Substitutions in a nanobody against CyaY

The target is the iron-sulfur cluster assembly protein CyaY from Candidatus Kinetoplastibacterium.

Target sequence: MKDIEFITLVDNTLEAVEDQINELLNDNIDVDVNINGRVLEILFNDKNHIVITPQIHLKELWLAALKKGGFHYYYDGFKWIDNRGGVDFCDKLSELCSSIVGRNIIIRL

Starting nanobody, numbered sequentially along the chain: EVQLVESGGGVVQPGGSLRLSCVASRITVSKVLMAWYRQTPGNQRDWLATIQKNGLKLYADSVKGRFTVSRDNAKNTVYLQMNSLRPEDTALYYCRDGLYDYWGQGTLVTVSS

Folding the sequences together gives this model.
């Protein structure tokens, strides 16, 4: 994958995540989300941080969550796949958000 | 339930072209990620091309420059235009949706003299 294709893919991914997190405000969930320089930050209740950012040279998307650690994903053409064989990016992000909020939250791309 | 129906496969000579169609029902192709795969006997399905909701197109290196994915939203159909076909492109071709992860039944492409 060329750098420009990867960057476009990441921008689409981050925008889709941002839009879905902002929709949670309609469900009375206290969350703030923003994207700065391809770093997406999600803050629940001013306490629980999730950060999503690309590593362009590696062609990877990185996810970090407070107290849960970091996760690294590559794109297989269809999904962001965990480099260590764990659940994919959407499932992990959904799991993290659901755990923090205490409701079933589903993020899809 | 979602249904994906591939068609347009057939027998073609090397260097030839085919266009495959994937007609979707109970899912809107413009609102989901759609992908094309192929499978040879005894092997896993290989990813070929993806078209995302916003129109971004991605291709496997093996088909880049020869294959083009597209869609017609009015017909709820995704296409795979295959040019410069080679014998190694002989396979069963599938489409796949990104929302519910359904597959079609496949359409057979045979490239031979």
């Amino acid at each position: 994958m060329k750098d420009i294709e990867f960057i476009t893919l990441v921008d689409n991914t981050l925008e889709a995540v941002e839009d879905q997190i902002n929709e949670l405000l309609n469900d009375n969930i206290d969350v703030d989300v923003n994207i700065n320089g391809r770093v997406l930050e999600i803050l629940f209740n001013d306490k629980n941080h999730i950060v999503i950012t690309p590593q362009i040279h590696l062609k990877e998307l990185w996810l970090a969550a407070l107290k849960k650690g970091g996760f690294h994903y590559y794109y297989d053409g269809f999904k962001w796949i965990d480099n260590r064989g764990g659940v994919d990016f959407c499932d992990k992000l959904s799991e993290l958000c659901s755990s923090i909020v205490g409701r079933n939250i589903i993020i899809r791309l | 339930e979602v249904q994906l129906v591939e068609s347009g496969g057939g027998v073609v000579q090397p260097g030839g072209s085919l266009r495959l169609s994937c007609v979707a029902s109970r899912i809107t192709v413009s609102k989901v990620l759609m992908a094309w795969y192929r499978q040879t006997p005894g092997n896993q399905r290989d990813w070929l091309a993806t078209i995302q909701k916003n129109g971004l197109k991605l291709y496997a290196d093996s088909v880049k420059g020869r294959f083009t994915v597209s869609r017609d939203n009015a017909k709820n159909t995704v296409y795979l235009q295959m040019n410069s076909l080679r014998p190694e492109d002989t396979a069963l071709y599938y489409c796949r949706d990104g929302l519910y992860d359904y597959w079609g039944q496949g359409t057979l492409v045979t490239v031979s003299s």

Every structure and every effect on binding described here is a computational prediction, not a measurement.

The first design is L33S+K53R. In the nanobody, L33 in CDR1 rests against target F78, and K53 in CDR2 only grazes target L109. The variant is predicted to bind better than the starting sequence. S33 keeps the F78 contact and adds a hydrogen bond to the L109 backbone, while R53 lies against L109 and Q20 and hydrogen bonds to the latter. A small hydroxyl and a long polar side chain seem to suit these partners, though the credit cannot be divided. This design becomes the template, the best so far and the base for further substitutions.

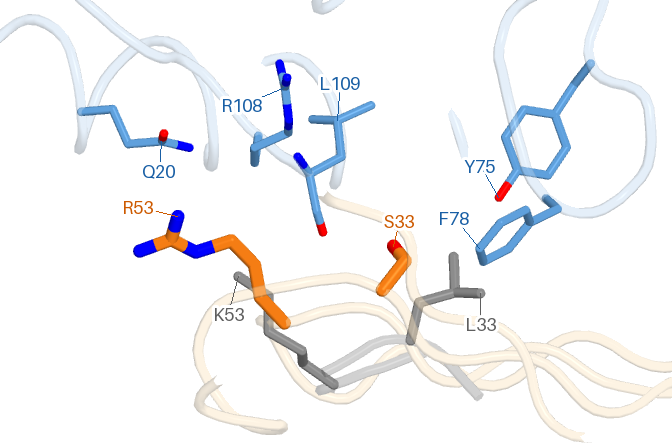
L33S+K53R near target Q20, F78 and L109, with old side chains in gray, new ones in orange and target residues in blue. Here and below, any dashes link polar atoms that lie close in one sampled model; some don't hold up in repeat predictions, and the text doesn't count them.

G98S changes a CDR3 glycine that brushes target F78, K79 and R108. The variant is predicted to bind less avidly than the template. S98 sits against F78, but nanobody R53 loses its hold on target Q20. Glycine may allow a loop shape that serine disfavors. The template stays.

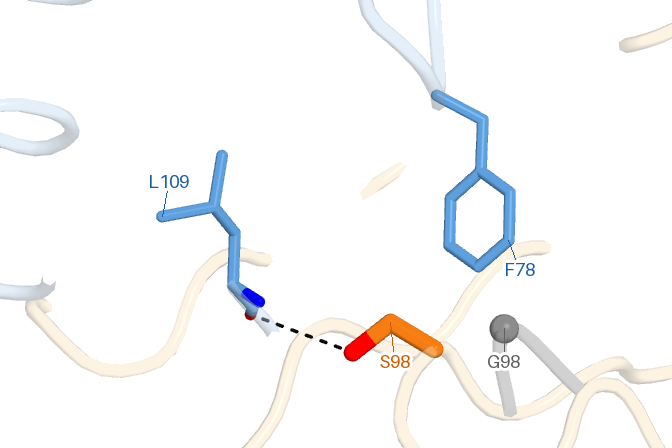
G98S with target F78 and L109.

R96L replaces a CDR3 arginine that leans on target F78 and lies near the like charge of K79. Predicted binding worsens sharply. L96 still meets F78, but the salt bridge from framework K64 to target E5 disappears. Removing an apparent repulsion does not help, so arginine may have a structural role that these contacts do not reveal.

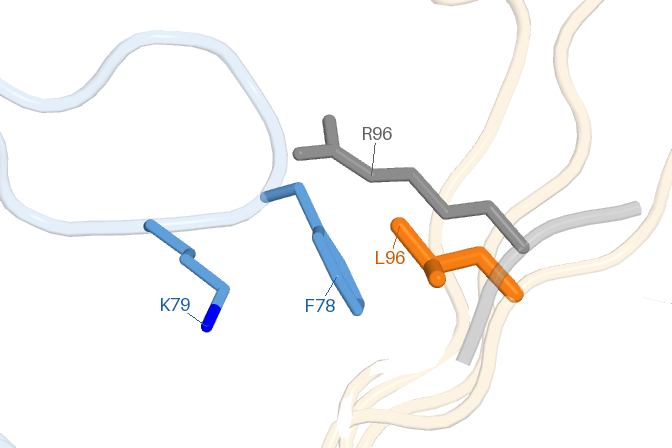
R96L with target F78 and K79.

R53N+L56Y alters two CDR2 residues: R53, which engages target Q20 and L109, and L56, which covers target L9 and N12. Introduce the pair and what you get is a decline in predicted binding. N53 makes no lasting contact, Y56 touches T8 instead of the former partners, and nanobody Q52 loses its hydrogen bond to target Y75. Asparagine may be too short, tyrosine too bulky, or both.

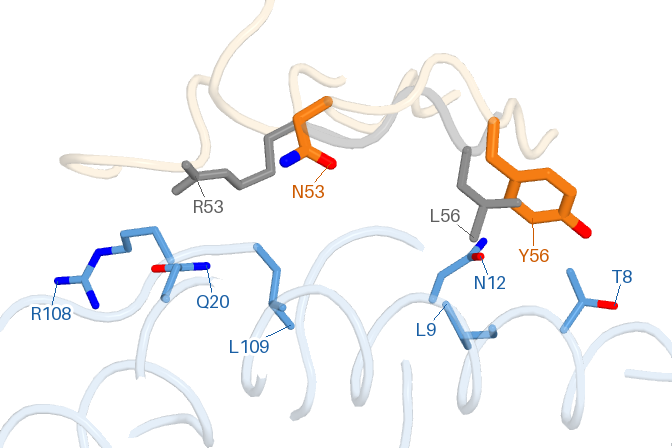
R53N+L56Y with target T8, L9, N12, Q20 and L109.

R53F+L99F puts aromatic rings in place of R53, beside target Q20 and L109, and CDR3 residue L99, which lies against target R108. This variant is predicted to bind worse. F53 contacts A16 and L109 but leaves Q20. F99 reaches I106 as well as R108 and forms a backbone hydrogen bond to R108. Those gains apparently fail to make up for the change at 53.

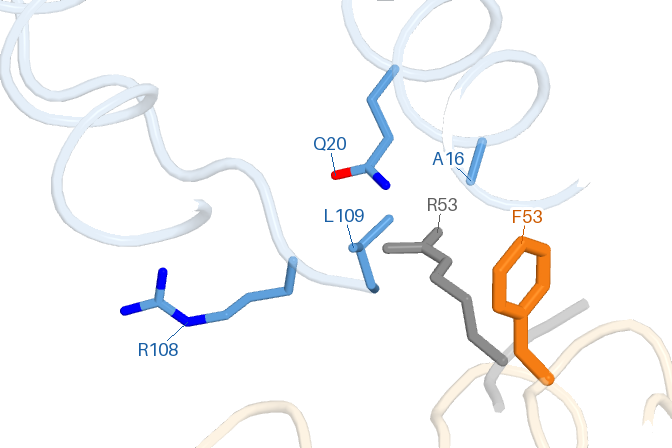
R53F with target A16, Q20, R108 and L109.

L58F+L99I changes the CDR2 leucine resting on target Y75 and the CDR3 leucine on R108. The variant is expected to bind far less avidly than the template. Both contacts survive, and F58 also reaches target L9. However, framework W47 loses its hydrogen bond to the target G77 backbone, and nanobody R53 lets go of Q20. The larger ring may push the partners out of alignment, although a cost from the branched isoleucine cannot be excluded.

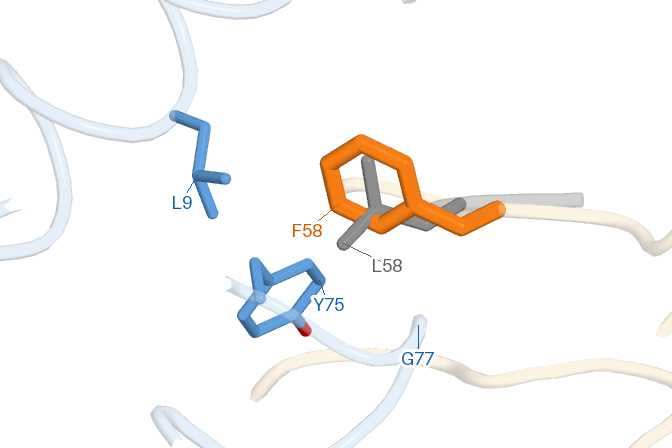
L58F with target L9, Y75 and G77.

D97I replaces a CDR3 aspartate that has only a glancing contact with target F78. Modelled binding worsens greatly, and the nanobody can no longer be placed reliably on the target. So slight a contact does not explain this. The aspartate may support the shape of its own loop.

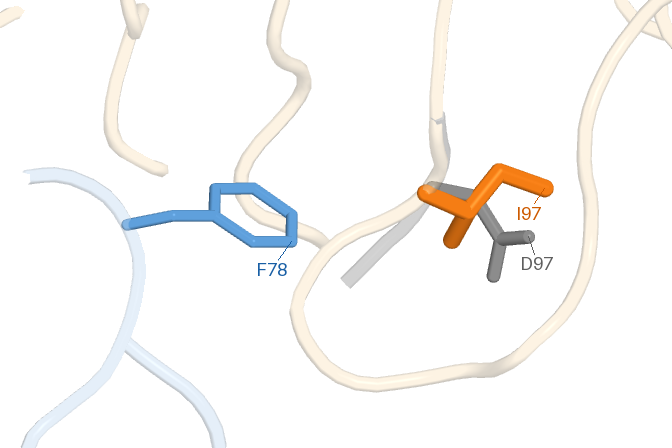
D97I, laid onto the template's pose, with target F78.

R53F now comes alone, again replacing the arginine that engages target Q20 and L109. Introduce it and the prediction is a steep decline in binding. F53 contacts A16 and L109 as before, and nanobody L99 slips off target R108. The ring seems a poor substitute for arginine's reach to Q20. Because R53F+L99F loses less, L99F may partly compensate in that pair.

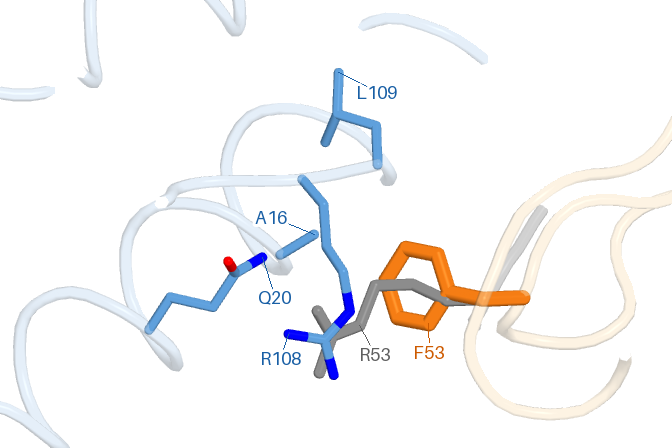
R53F with target A16, Q20, R108 and L109.

R96K keeps the positive charge of the arginine next to target F78 and K79. The variant is predicted to bind much worse. K96 touches F78, and nanobody Y37 joins it there, but the salt bridge from nanobody D101 to target K79 breaks. With both leucine and lysine falling short, the likely requirement is arginine's flat guanidinium group, whose hydrogen bonding could organize nearby residues.

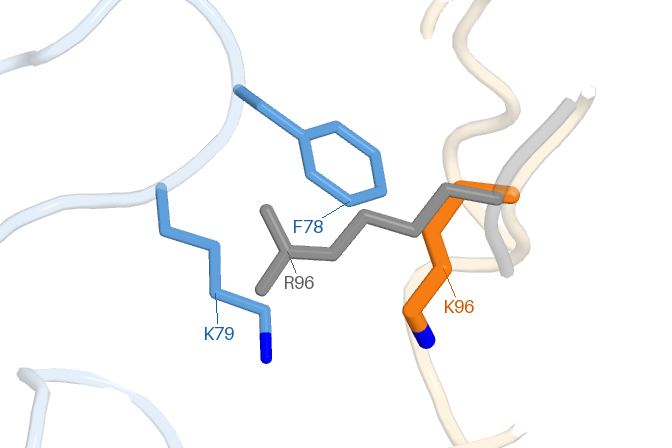
R96K with target F78 and K79.

R53D reverses the charge of the residue facing target Q20 and L109. The variant is predicted to bind far less avidly than the template, and no dependable arrangement of the complex emerges. Aspartate is probably too short to reach Q20, and its negative charge may be unwelcome near the end of the target chain at L109.

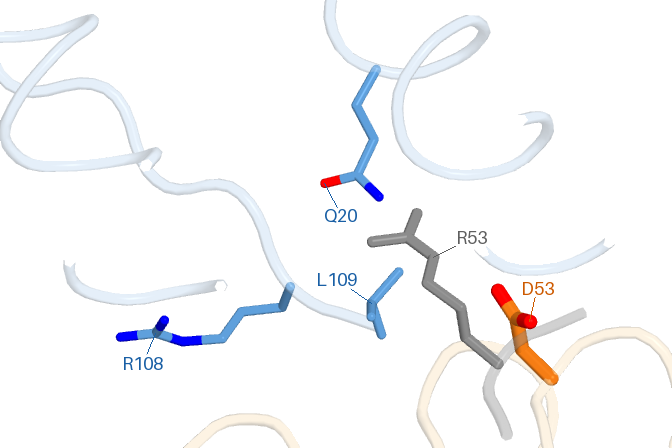
R53D with target Q20, R108 and L109.

L58V shortens the leucine that rests on target Y75. Predicted binding improves. V58 keeps that contact, and nanobody G98 gains a backbone hydrogen bond to target R108. A smaller hydrophobic side chain may let the nanobody settle more closely, which would also fit the poor showing of the design containing L58F. This becomes the new template. In it, R53 still lies against Q20, though without the hydrogen bond.

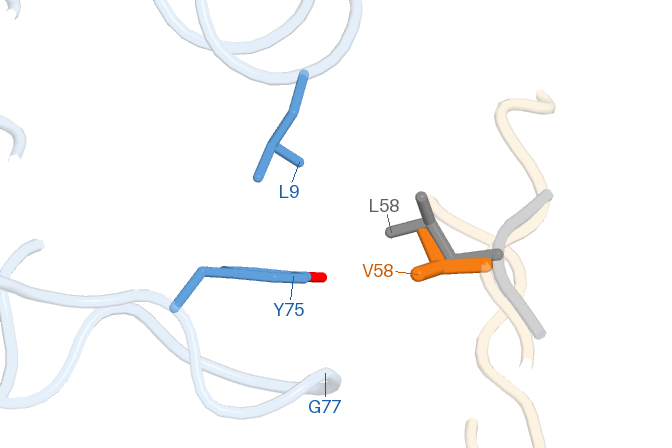
L58V with target L9, Y75 and G77.

G98Q+D101A changes two CDR3 residues: G98, whose backbone bonds to target R108, and D101, which pairs with target K79. Introduce both and the expected result is a large decline in binding, with no trustworthy placement on the target. Alanine cannot form the salt bridge, and glutamine adds bulk where even serine is unfavorable. Either could be responsible.

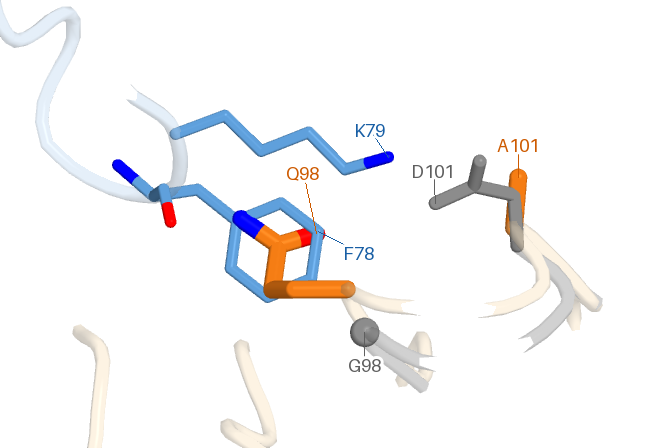
G98Q+D101A, laid onto the template's pose, with target F78 and K79.

N54Q+R96W lengthens a CDR2 residue that now only skims target N12 and replaces the arginine beside target F78 and K79. The variant is predicted to bind far worse, and its position on the target is uncertain. The earlier results at 96 make the loss of arginine the main suspect, but the effect of N54Q is not separated.

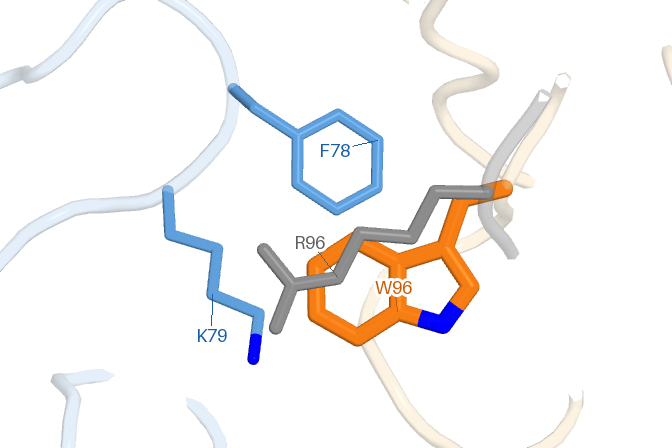
R96W with target F78 and K79.

R53K restores the original lysine where arginine lies against target Q20 and L109. The variant is expected to bind less avidly than the template. K53 forms a backbone-to-backbone hydrogen bond with L109 but leaves Q20. Nanobody Q52 gains contacts with target N12 and L109, while nanobody V32 loses its contact with target R108, and G98 and L99 lose their backbone bonds to it. Positive charge alone appears insufficient, and arginine's broader, longer side chain may help seat this whole edge of the interface.

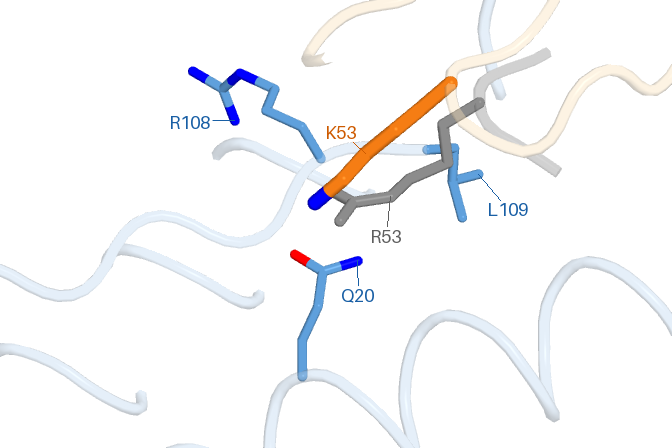
R53K with target Q20, R108 and L109.

R53P puts a rigid ring in place of the same arginine on target Q20 and L109. Computed binding worsens markedly. P53 touches only L109, and nanobody V32 and G98 lose their contacts with target R108. Proline lacks the reach to Q20 and may also distort CDR2.

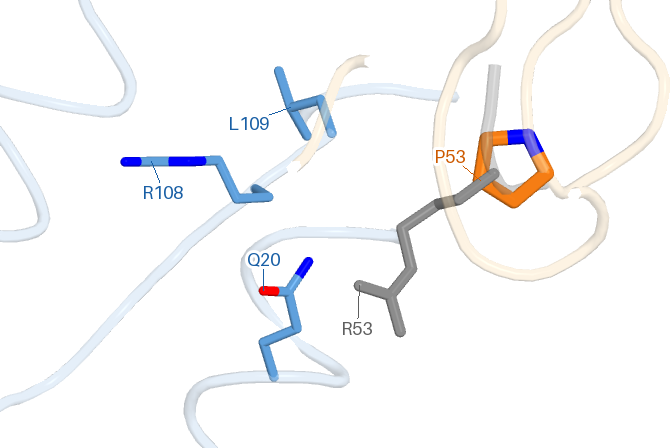
R53P with target Q20, R108 and L109.

A35F+R53K enlarges a CDR1 alanine that sits against target F78 and again exchanges the arginine at Q20 and L109 for lysine. Introduce the pair and predicted binding falls steeply, leaving no credible model of the complex. R53K alone is less damaging, so A35F probably adds to the harm by filling space that F78 needs.

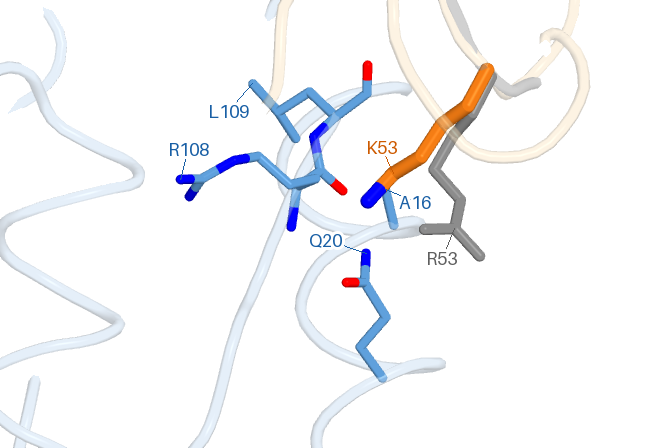
R53K in the double variant, laid onto the template's pose, with target A16, Q20, R108 and L109.

R53V puts a short, branched hydrophobe in place of the arginine against target Q20 and L109. The variant is predicted to bind much worse. V53 touches L109 and bonds to it backbone to backbone, but the Q20 contact goes. So do the V32 contact and the G98 and L99 backbone bonds from the nanobody to target R108. As with lysine and proline, holding L109 alone seems not to be enough.

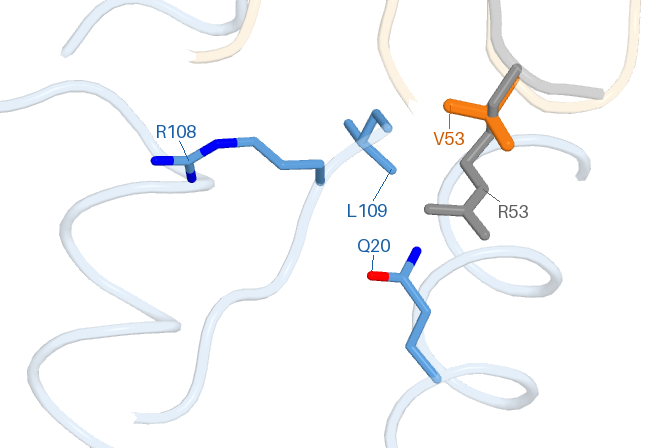
R53V with target Q20, R108 and L109.

The best design overall is L33S+K53R+L58V. It is predicted to bind far better than the starting nanobody, and its interface is modelled with confidence.

Final sequence: EVQLVESGGGVVQPGGSLRLSCVASRITVSKVSMAWYRQTPGNQRDWLATIQRNGLKVYADSVKGRFTVSRDNAKNTVYLQMNSLRPEDTALYYCRDGLYDYWGQGTLVTVSS

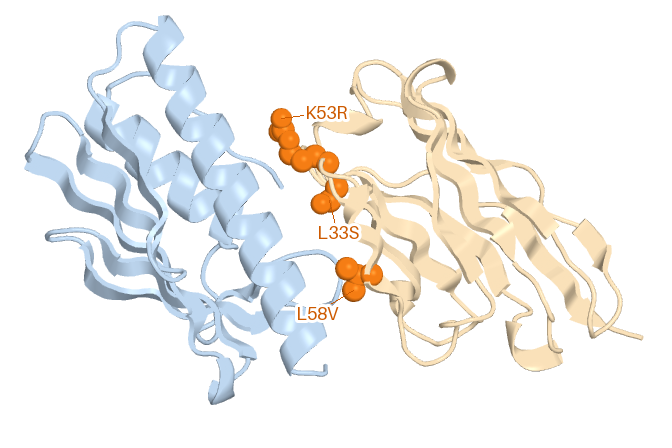
The final complex, with the target in pale blue, the nanobody in pale orange and the side chains that differ from the start as orange spheres.

The predictions favor a binder that surrounds target F78 and hydrogen bonds to the backbone nearby. Nanobody S33, A35, T50 and R96 contact the ring, while W47 and T50 bond to the target G77 backbone. Small side chains appear to suit 33 and 35, and 96 calls for arginine despite the nearby target K79. At the target's chain end, S33 bonds to L109, and V32, G98 and L99 hold R108. Arginine is preferred at 53, where it spans target Q20 and L109. Target Y75 takes a compact valine at 58 and a hydrogen bond from Q52, and L56 covers target L9 and N12. Salt bridges from D101 to target K79 and from K64 to target E5 complete the interface.

The predictions argue against replacing either arginine, even with lysine, and against changing G98 or making D97 hydrophobic. Aromatic bulk at 35, 56 and 58 also looks unfavorable, though each was tried only alongside another substitution.